# Substitutions in a minibinder against a carboxymuconolactone decarboxylase-like protein

The binder covered a largely helical surface near the N-terminus of its target, a carboxymuconolactone decarboxylase-like domain-containing protein from Gammaproteobacteria. Every structure and binding effect described here came from computation, and none was measured.

Target sequence: MNDDEKTRDYNKAVAAFAKRYLPYKQPLLKTIENFSPELADVVIRHGLYEIWEEMTPLLSYRDKEIATLAALITDNTVMKEITAHTENCLIQGMSKKEVLEILTVLTLYIGVPKIINVMDAVKQAFENYDQHIKNKG

Starting binder sequence, 75 residues: GARRRLIGSLFAQLRAIIAEAKSRPLTSAEKRRLLNQARSIFLDLMKNLDKVNAPQAEIDEAIRLFTEAEDEIRK

Predicted complex (target, then binder):
Amino acid sequence: MNDDEKTRDYNKAVAAFAKRYLPYKQPLLKTIENFSPELADVVIRHGLYEIWEEMTPLLSYRDKEIATLAALITDNTVMKEITAHTENCLIQGMSKKEVLEILTVLTLYIGVPKIINVMDAVKQAFENYDQHIKNKG
Amino acid sequence: GARRRLIGSLFAQLRAIIAEAKSRPLTSAEKRRLLNQARSIFLDLMKNLDKVNAPQAEIDEAIRLFTEAEDEIRK
């Protein structure tokens, strides 16, 4: 892939991210870009555009967020990402009750202690989402 | 306020990029430069629109302009 194709795909990723999520999520893209252009290429161009838009057209954004959240909760060490992707589930139209059902299902596979370990990250996502929606009022 | 004037300026800068892209054929280097400029302007615009709790219609217009800029530059 040449530099012109990468620049076009990167801008498409930025536009897609803006349509997919709420504006308060946008500063993350600039933070990653400023930290490392190479990391931004992997996360934003490849991940958020090639994987999330081009390579997976059959799954809805909600479907992809559920799969992502389940994987992150199973890993059980990445609390910031668990918070972020719980927010993303809500942004994609999932209710808080539906999020809690994901946790309930995962109890069968990863056990009660691991689900307790992520409770605060999930609560934080609920608070972040509520704050943002209230401020948009 | 100052933030609303900045938002207006960022919208104007996106529109100027679109006009430049429509005005003449672009070299590959010019296309890359303009795409990078448009992205930088767009990210600043979205940050400021978030800070003023802009209505969704204004957010949608920013996205539309950025997409139009991308399409015109690519031609």

The covered surface ran from the target's charged Asp4 and Arg8, past polar Asn11, to the small nonpolar side chains of Val14, Ala15 and Ala18, and on to Pro23. The binder faced it with helices 2 and 3. Each trial made one substitution in the parent sequence, meaning the best design up to that point, and was compared with it.

## 1. Threonine in place of Leu35

Leu35, on binder helix 2, lay against target Thr7 and hydrogen-bonded through its backbone to target Asn11. In the threonine variant, the binder's predicted hold on the target was essentially unchanged. Thr35 kept both interactions, so neither appeared to need leucine's bulk. The parent sequence was retained.

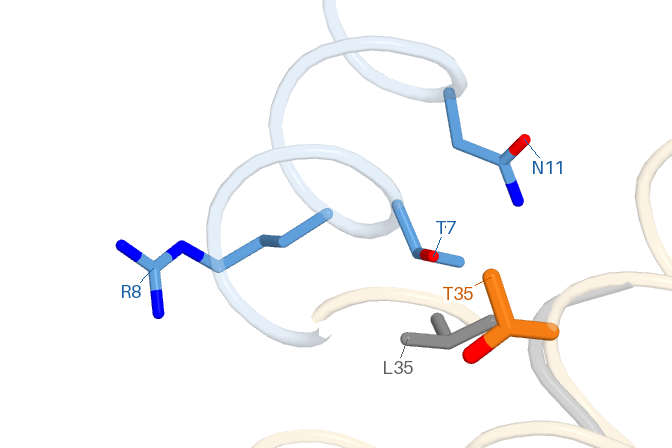
Threonine (orange) in place of Leu35 (gray), with target Thr7, Arg8 and Asn11 in blue. Each close-up shows one of several predicted models, with close polar atoms joined by dashes; only those that persist from model to model count as bonds in the text.

## 2. Threonine in place of Arg32

Arg32, on binder helix 2, formed a salt bridge with target Asp4. Following the change to threonine, computed binding was about the same. Thr32 hydrogen-bonded to Asp4, which may have made up for the lost charge pair. The substitution was not carried forward.

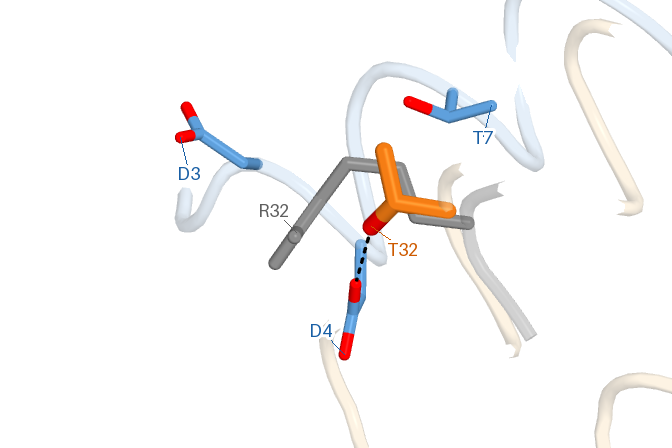
Threonine in place of Arg32, beside target Asp3, Asp4 and Thr7.

## 3. Asparagine in place of Glu70

Glu70, on binder helix 3, rested against target Asn11. After the substitution with asparagine, predicted binding improved. Asn70 kept that contact and added a hydrogen bond to Asn11. An amide can both donate and accept hydrogen bonds, which probably made it a better partner for the target's own amide. The gain came even though binder Arg32 and Arg39 lost their salt bridges in this model. Asn70 entered the parent sequence.

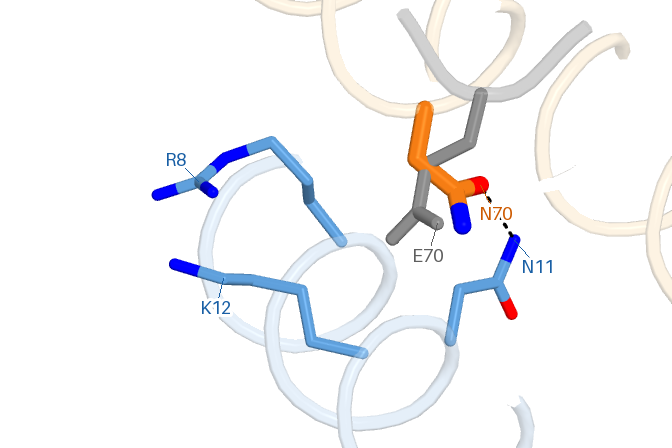
Asparagine in place of Glu70, with target Arg8, Asn11 and Lys12.

## 4. Tryptophan in place of Phe42

Phe42, on binder helix 2, covered target Val14 and Ala18. The tryptophan variant was predicted to bind far worse. The binder could no longer be placed reliably on the target, leaving no contacts to interpret. Possibly the larger indole ring did not fit between the closely apposed helices. Phe42 stayed.

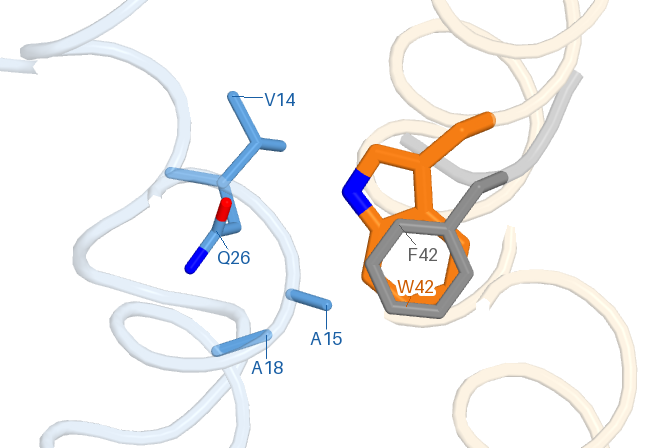
Tryptophan in place of Phe42, with target Val14, Ala15, Ala18 and Gln26.

## 5. Histidine in place of Asn53

Asn53, in the loop between binder helices 2 and 3, touched Lys136 near the target's C-terminus. With histidine there, binding would be expected to stay about the same. His53 leaned on neighboring target Asn135 instead, apparently trading one peripheral contact for another of similar worth. The parent sequence kept Asn53.

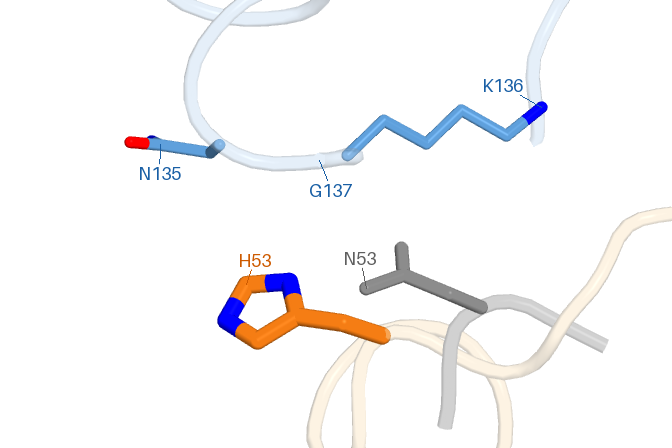
Histidine in place of Asn53, near target Asn135, Lys136 and Gly137.

## 6. Lysine in place of Ile63

Ile63, on binder helix 3, sat against target Ala18 and Lys19. In the lysine variant, the modelled hold on the target was far weaker, and no dependable arrangement of the complex emerged. A plausible cause was the cost of bringing a charge onto a nonpolar contact, compounded by repulsion from Lys19. The substitution was dropped.

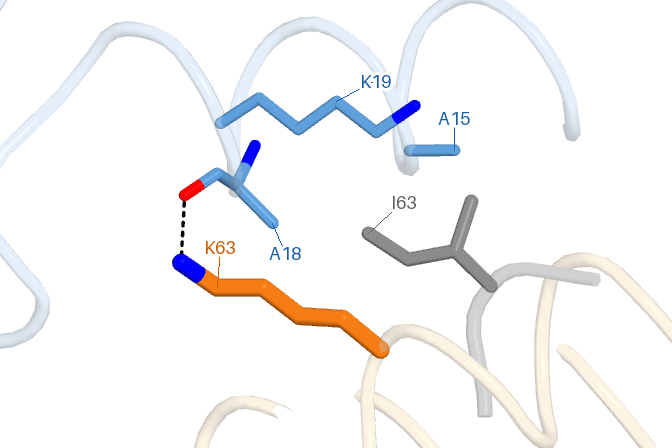
Lysine in place of Ile63, with target Ala15, Ala18 and Lys19.

## 7. Phenylalanine in place of Arg32

In the model of the current parent sequence, binder Arg32 lay along target Asp3 and Asp4. Following the change to phenylalanine, predicted binding was effectively unaltered. The ring touched only Asp3, while binder Arg39 regained its salt bridge with target Glu33. Together with the threonine result, this suggested that position 32 did not require a positive charge. Arg32 remained.

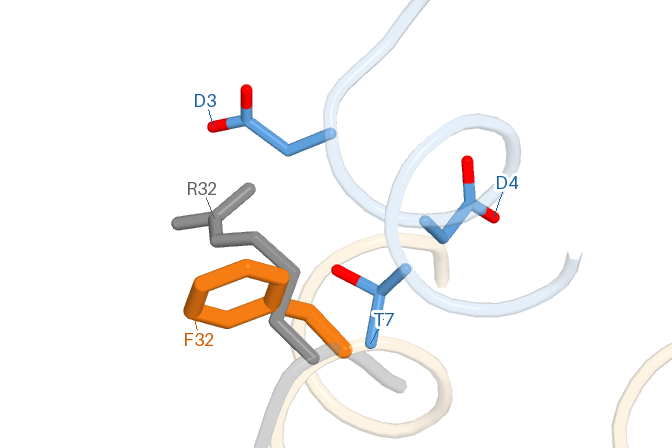
Phenylalanine in place of Arg32, beside target Asp3, Asp4 and Thr7.

## 8. Phenylalanine in place of Arg74

Arg74, near the end of binder helix 3, contacted target Arg8, which put like charges close together. Computed binding after the substitution with phenylalanine was improved. Phe74 spread across target Asp4, Glu5 and Arg8. The neutral ring probably relieved the repulsion while offering a broad face to the aliphatic parts of those side chains. Phe74 joined Asn70 in the parent sequence.

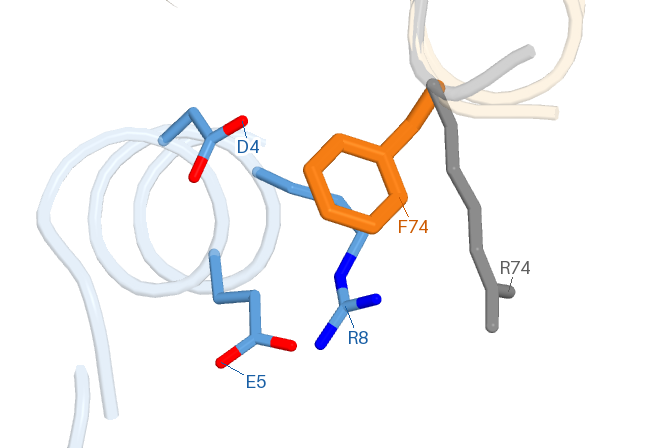
Phenylalanine in place of Arg74, with target Asp4, Glu5 and Arg8.

## 9. Aspartate in place of Ile63

Binder Ile63 still met target Ala18 and Lys19. The aspartate variant was predicted to bind worse. Asp63 lost both contacts and only grazed target Ala15, forming no salt bridge with Lys19. Since charges of either sign had now fared poorly, the site seemed to favor a nonpolar side chain large enough to reach Ala18. Ile63 was kept.

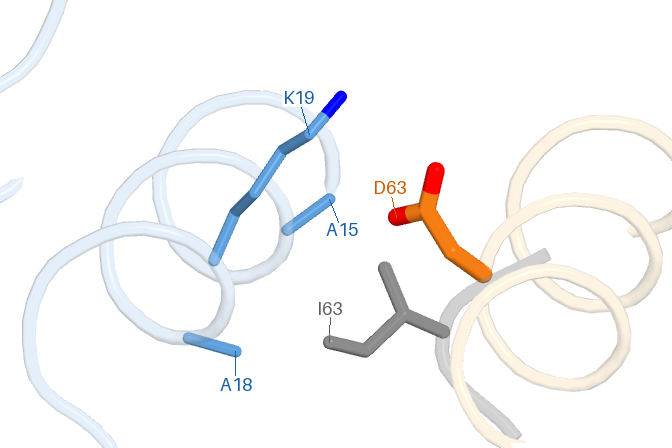
Aspartate in place of Ile63, with target Ala15, Ala18 and Lys19.

## 10. Glycine in place of Lys47

Lys47, on binder helix 2, made only glancing contact with target Gln26. If glycine were put there, binding would be expected to change little. Gly47 had no consistent target contact, and binder Asp44 gained a salt bridge with target Lys30. The lysine apparently contributed little, and glycine's tendency to loosen helices brought no evident penalty. The parent sequence stood.

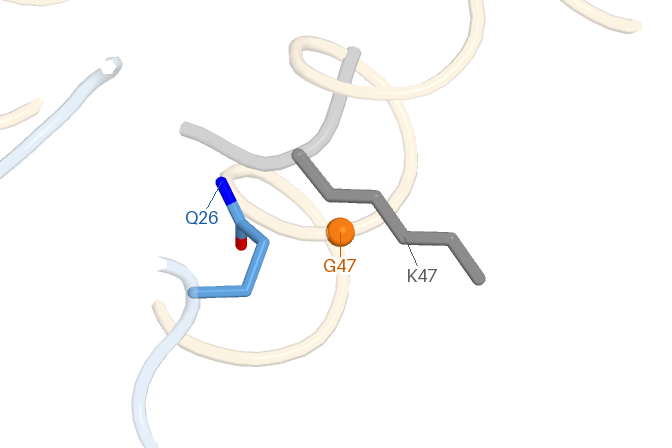
Glycine in place of Lys47, near target Gln26.

## 11. Isoleucine in place of Phe42

The ring of binder Phe42 spanned target Val14 and Ala18. In the isoleucine variant, the predicted hold on the target was weaker. Ile42 just brushed Val14 and no longer reached Ala18, so hydrophobic character alone seemed insufficient. With both a larger and a smaller residue doing worse, phenylalanine probably matched the space in size and shape. It was retained.

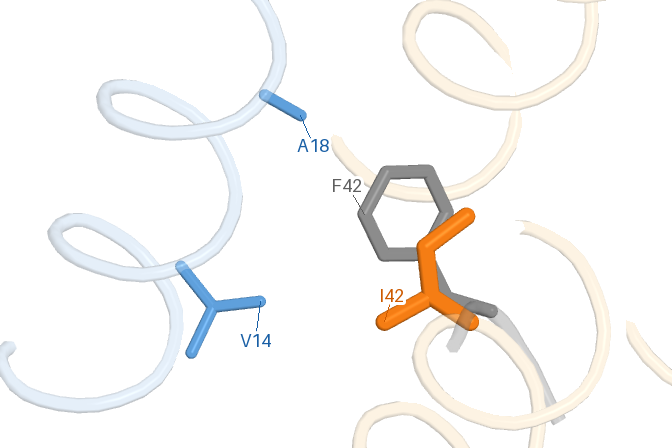
Isoleucine in place of Phe42, with target Val14 and Ala18.

## 12. Glutamine in place of Arg39

Arg39, on binder helix 2, stretched over target Tyr10, Asn11 and Val14, with a hydrogen bond to Asn11 and a salt bridge to Glu33. Following the change to glutamine, modelled binding was reduced. Gln39 preserved the Tyr10 and Asn11 interactions but lost Val14 and Glu33. Arginine's length, its charge or both may have mattered, although the salt bridge came and went among models that contained Arg39. Glutamine was not adopted.

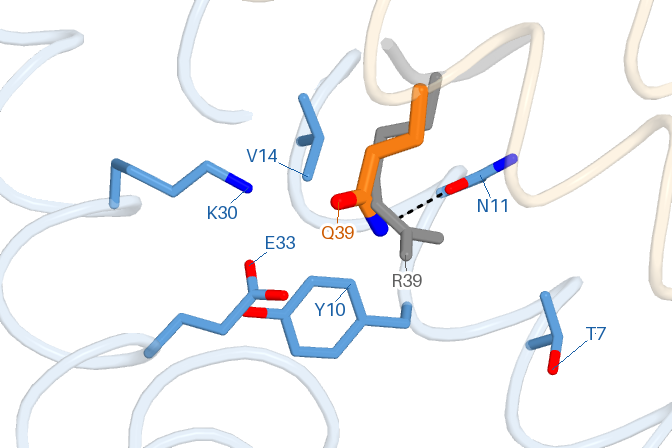
Glutamine in place of Arg39, with target Tyr10, Asn11, Val14 and Glu33 among the residues shown.

## 13. Leucine in place of Thr67

Thr67, on binder helix 3, lay just within reach of target Ala15. Predicted binding after the substitution with leucine was about the same. Leu67 made fuller contact with Ala15, and binder Asn53 gained a hydrogen bond to target Lys136. The contacts did not explain why these additions brought no benefit. Thr67 stayed in the parent sequence.

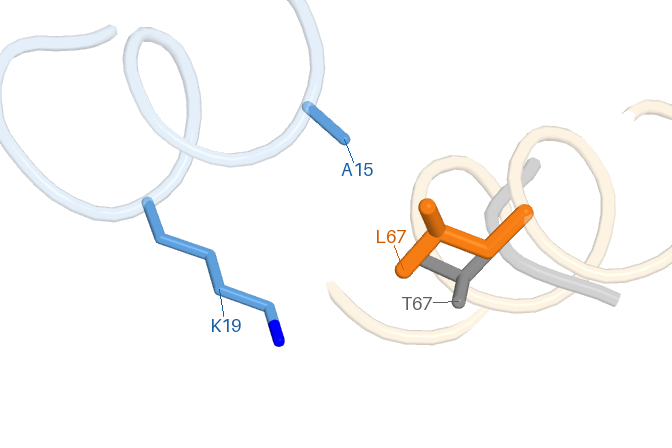
Leucine in place of Thr67, beside target Ala15 and Lys19.

## 14. Lysine in place of Phe74

Binder Phe74 rested on target Asp4, Glu5 and Arg8. The lysine variant was computed to bind worse. Lys74 kept only the Arg8 contact and brought its charge close to target Lys12. This agreed with the earlier comparison against arginine and suggested that a cation was poorly suited to this basic stretch of the target helix. Phe74 was kept.

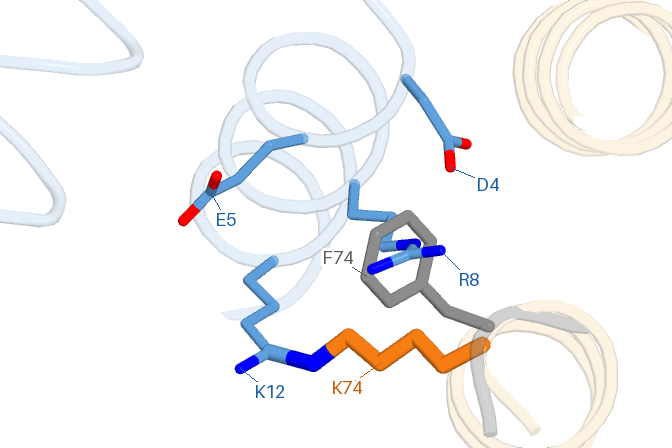
Lysine in place of Phe74, with target Asp4, Glu5, Arg8 and Lys12.

## 15. Alanine in place of Leu35

Binder Leu35 now touched target Thr7 and Arg8, with its backbone still bonded to Asn11. With alanine there, binding would be expected to improve greatly. Ala35 kept only the backbone hydrogen bond, while binder Phe74 exchanged its contact with target Glu5 for one with Thr7.

Removing leucine's bulk may have let the ring settle closer to the target helix, though the contacts alone did not account for so large a gain. Threonine had been neutral here, but it is branched, larger than alanine, and was tested before Phe74 was present. Ala35 was carried into the parent sequence.

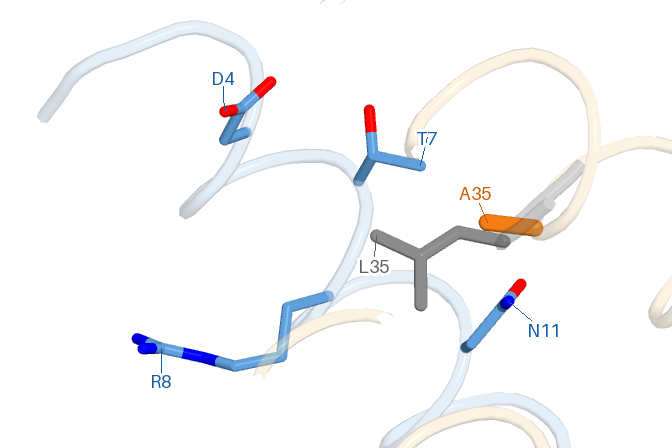
Alanine in place of Leu35, with target Asp4, Thr7, Arg8 and Asn11.

## 16. Leucine in place of Asn70

Binder Asn70 hydrogen-bonded to target Asn11 and to the backbone of target Arg8. In the leucine variant, the binder's computed hold was weaker. Leu70 touched target Asn11 and Lys12, but its side chain could form neither bond, and the backbone bond from binder Ala35 to Asn11 also disappeared. As the two residues are similar in size, the loss probably reflected the missing amide. Asn70 remained.

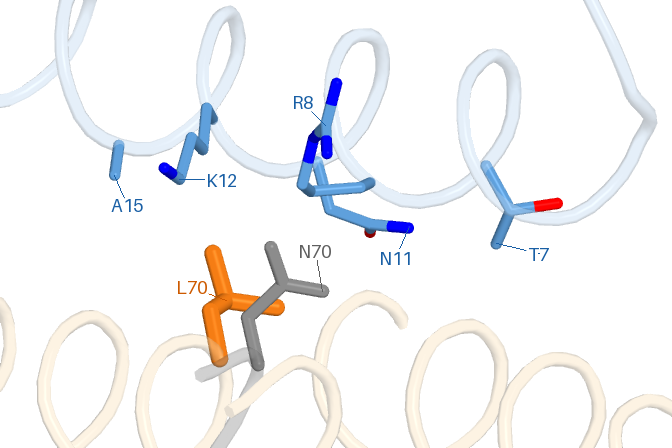
Leucine in place of Asn70, with target Thr7, Arg8, Asn11, Lys12 and Ala15.

## 17. Asparagine in place of Ser28

Ser28, at the start of binder helix 2, hydrogen-bonded to target Asp4. Following the change to asparagine, predicted binding was essentially unaltered. Asn28 touched Asp4 without the hydrogen bond, and binder Asp50 lost a salt bridge with target Lys136. Both interactions lay at the rim, where competition from water probably limited their value. The parent sequence was left as it was.

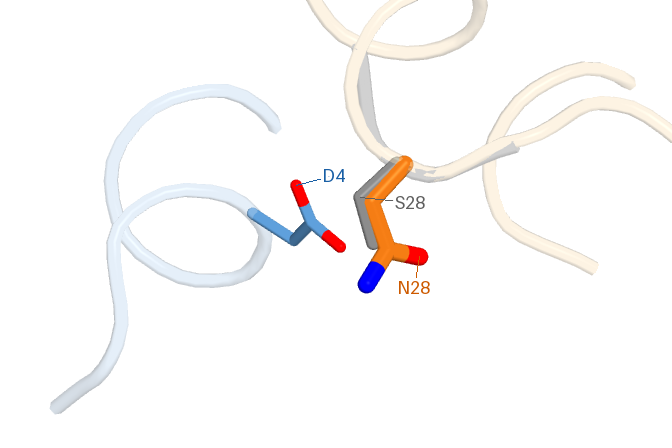
Asparagine in place of Ser28, beside target Asp4.

## The final design and what the target favored

The best design carried alanine in place of Leu35, asparagine in place of Glu70 and phenylalanine in place of Arg74. It was predicted to bind far better than the starting sequence, and its interface was modelled with confidence.

Final binder sequence: GARRRLIGSLFAQLRAIIAEAKSRPLTSAEKRRLANQARSIFLDLMKNLDKVNAPQAEIDEAIRLFTEANDEIFK

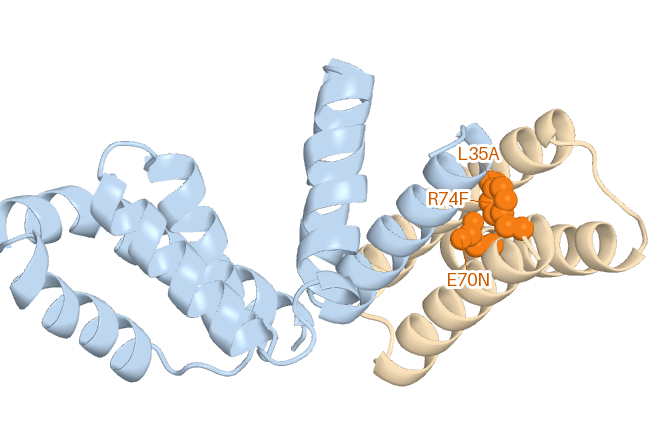
The final complex, with the target in pale blue, the binder in pale orange and the side chains that differ from the start as orange spheres.

The predictions favored a nonpolar center over target Val14, Ala15 and Ala18, with phenylalanine at binder position 42 and isoleucine at 63. Binder Phe66 shared that patch and Ile59 met target Pro23, but neither was varied. Around target Asn11, the preferred partners were a long arginine at 39 and a hydrogen-bonding amide at 70. Near target Thr7 and Arg8, the best combination was a neutral aromatic ring at 74 and a small alanine at 35.

Binder positions 28, 32, 47, 53 and 67 tolerated the substitutions tried without clear gain. The predictions argued against a charge of either sign at 63, a positive charge at 74, a larger ring or smaller aliphatic residue at 42, a shorter neutral residue at 39, a nonpolar side chain at 70, and leucine's bulk at 35 alongside Phe74.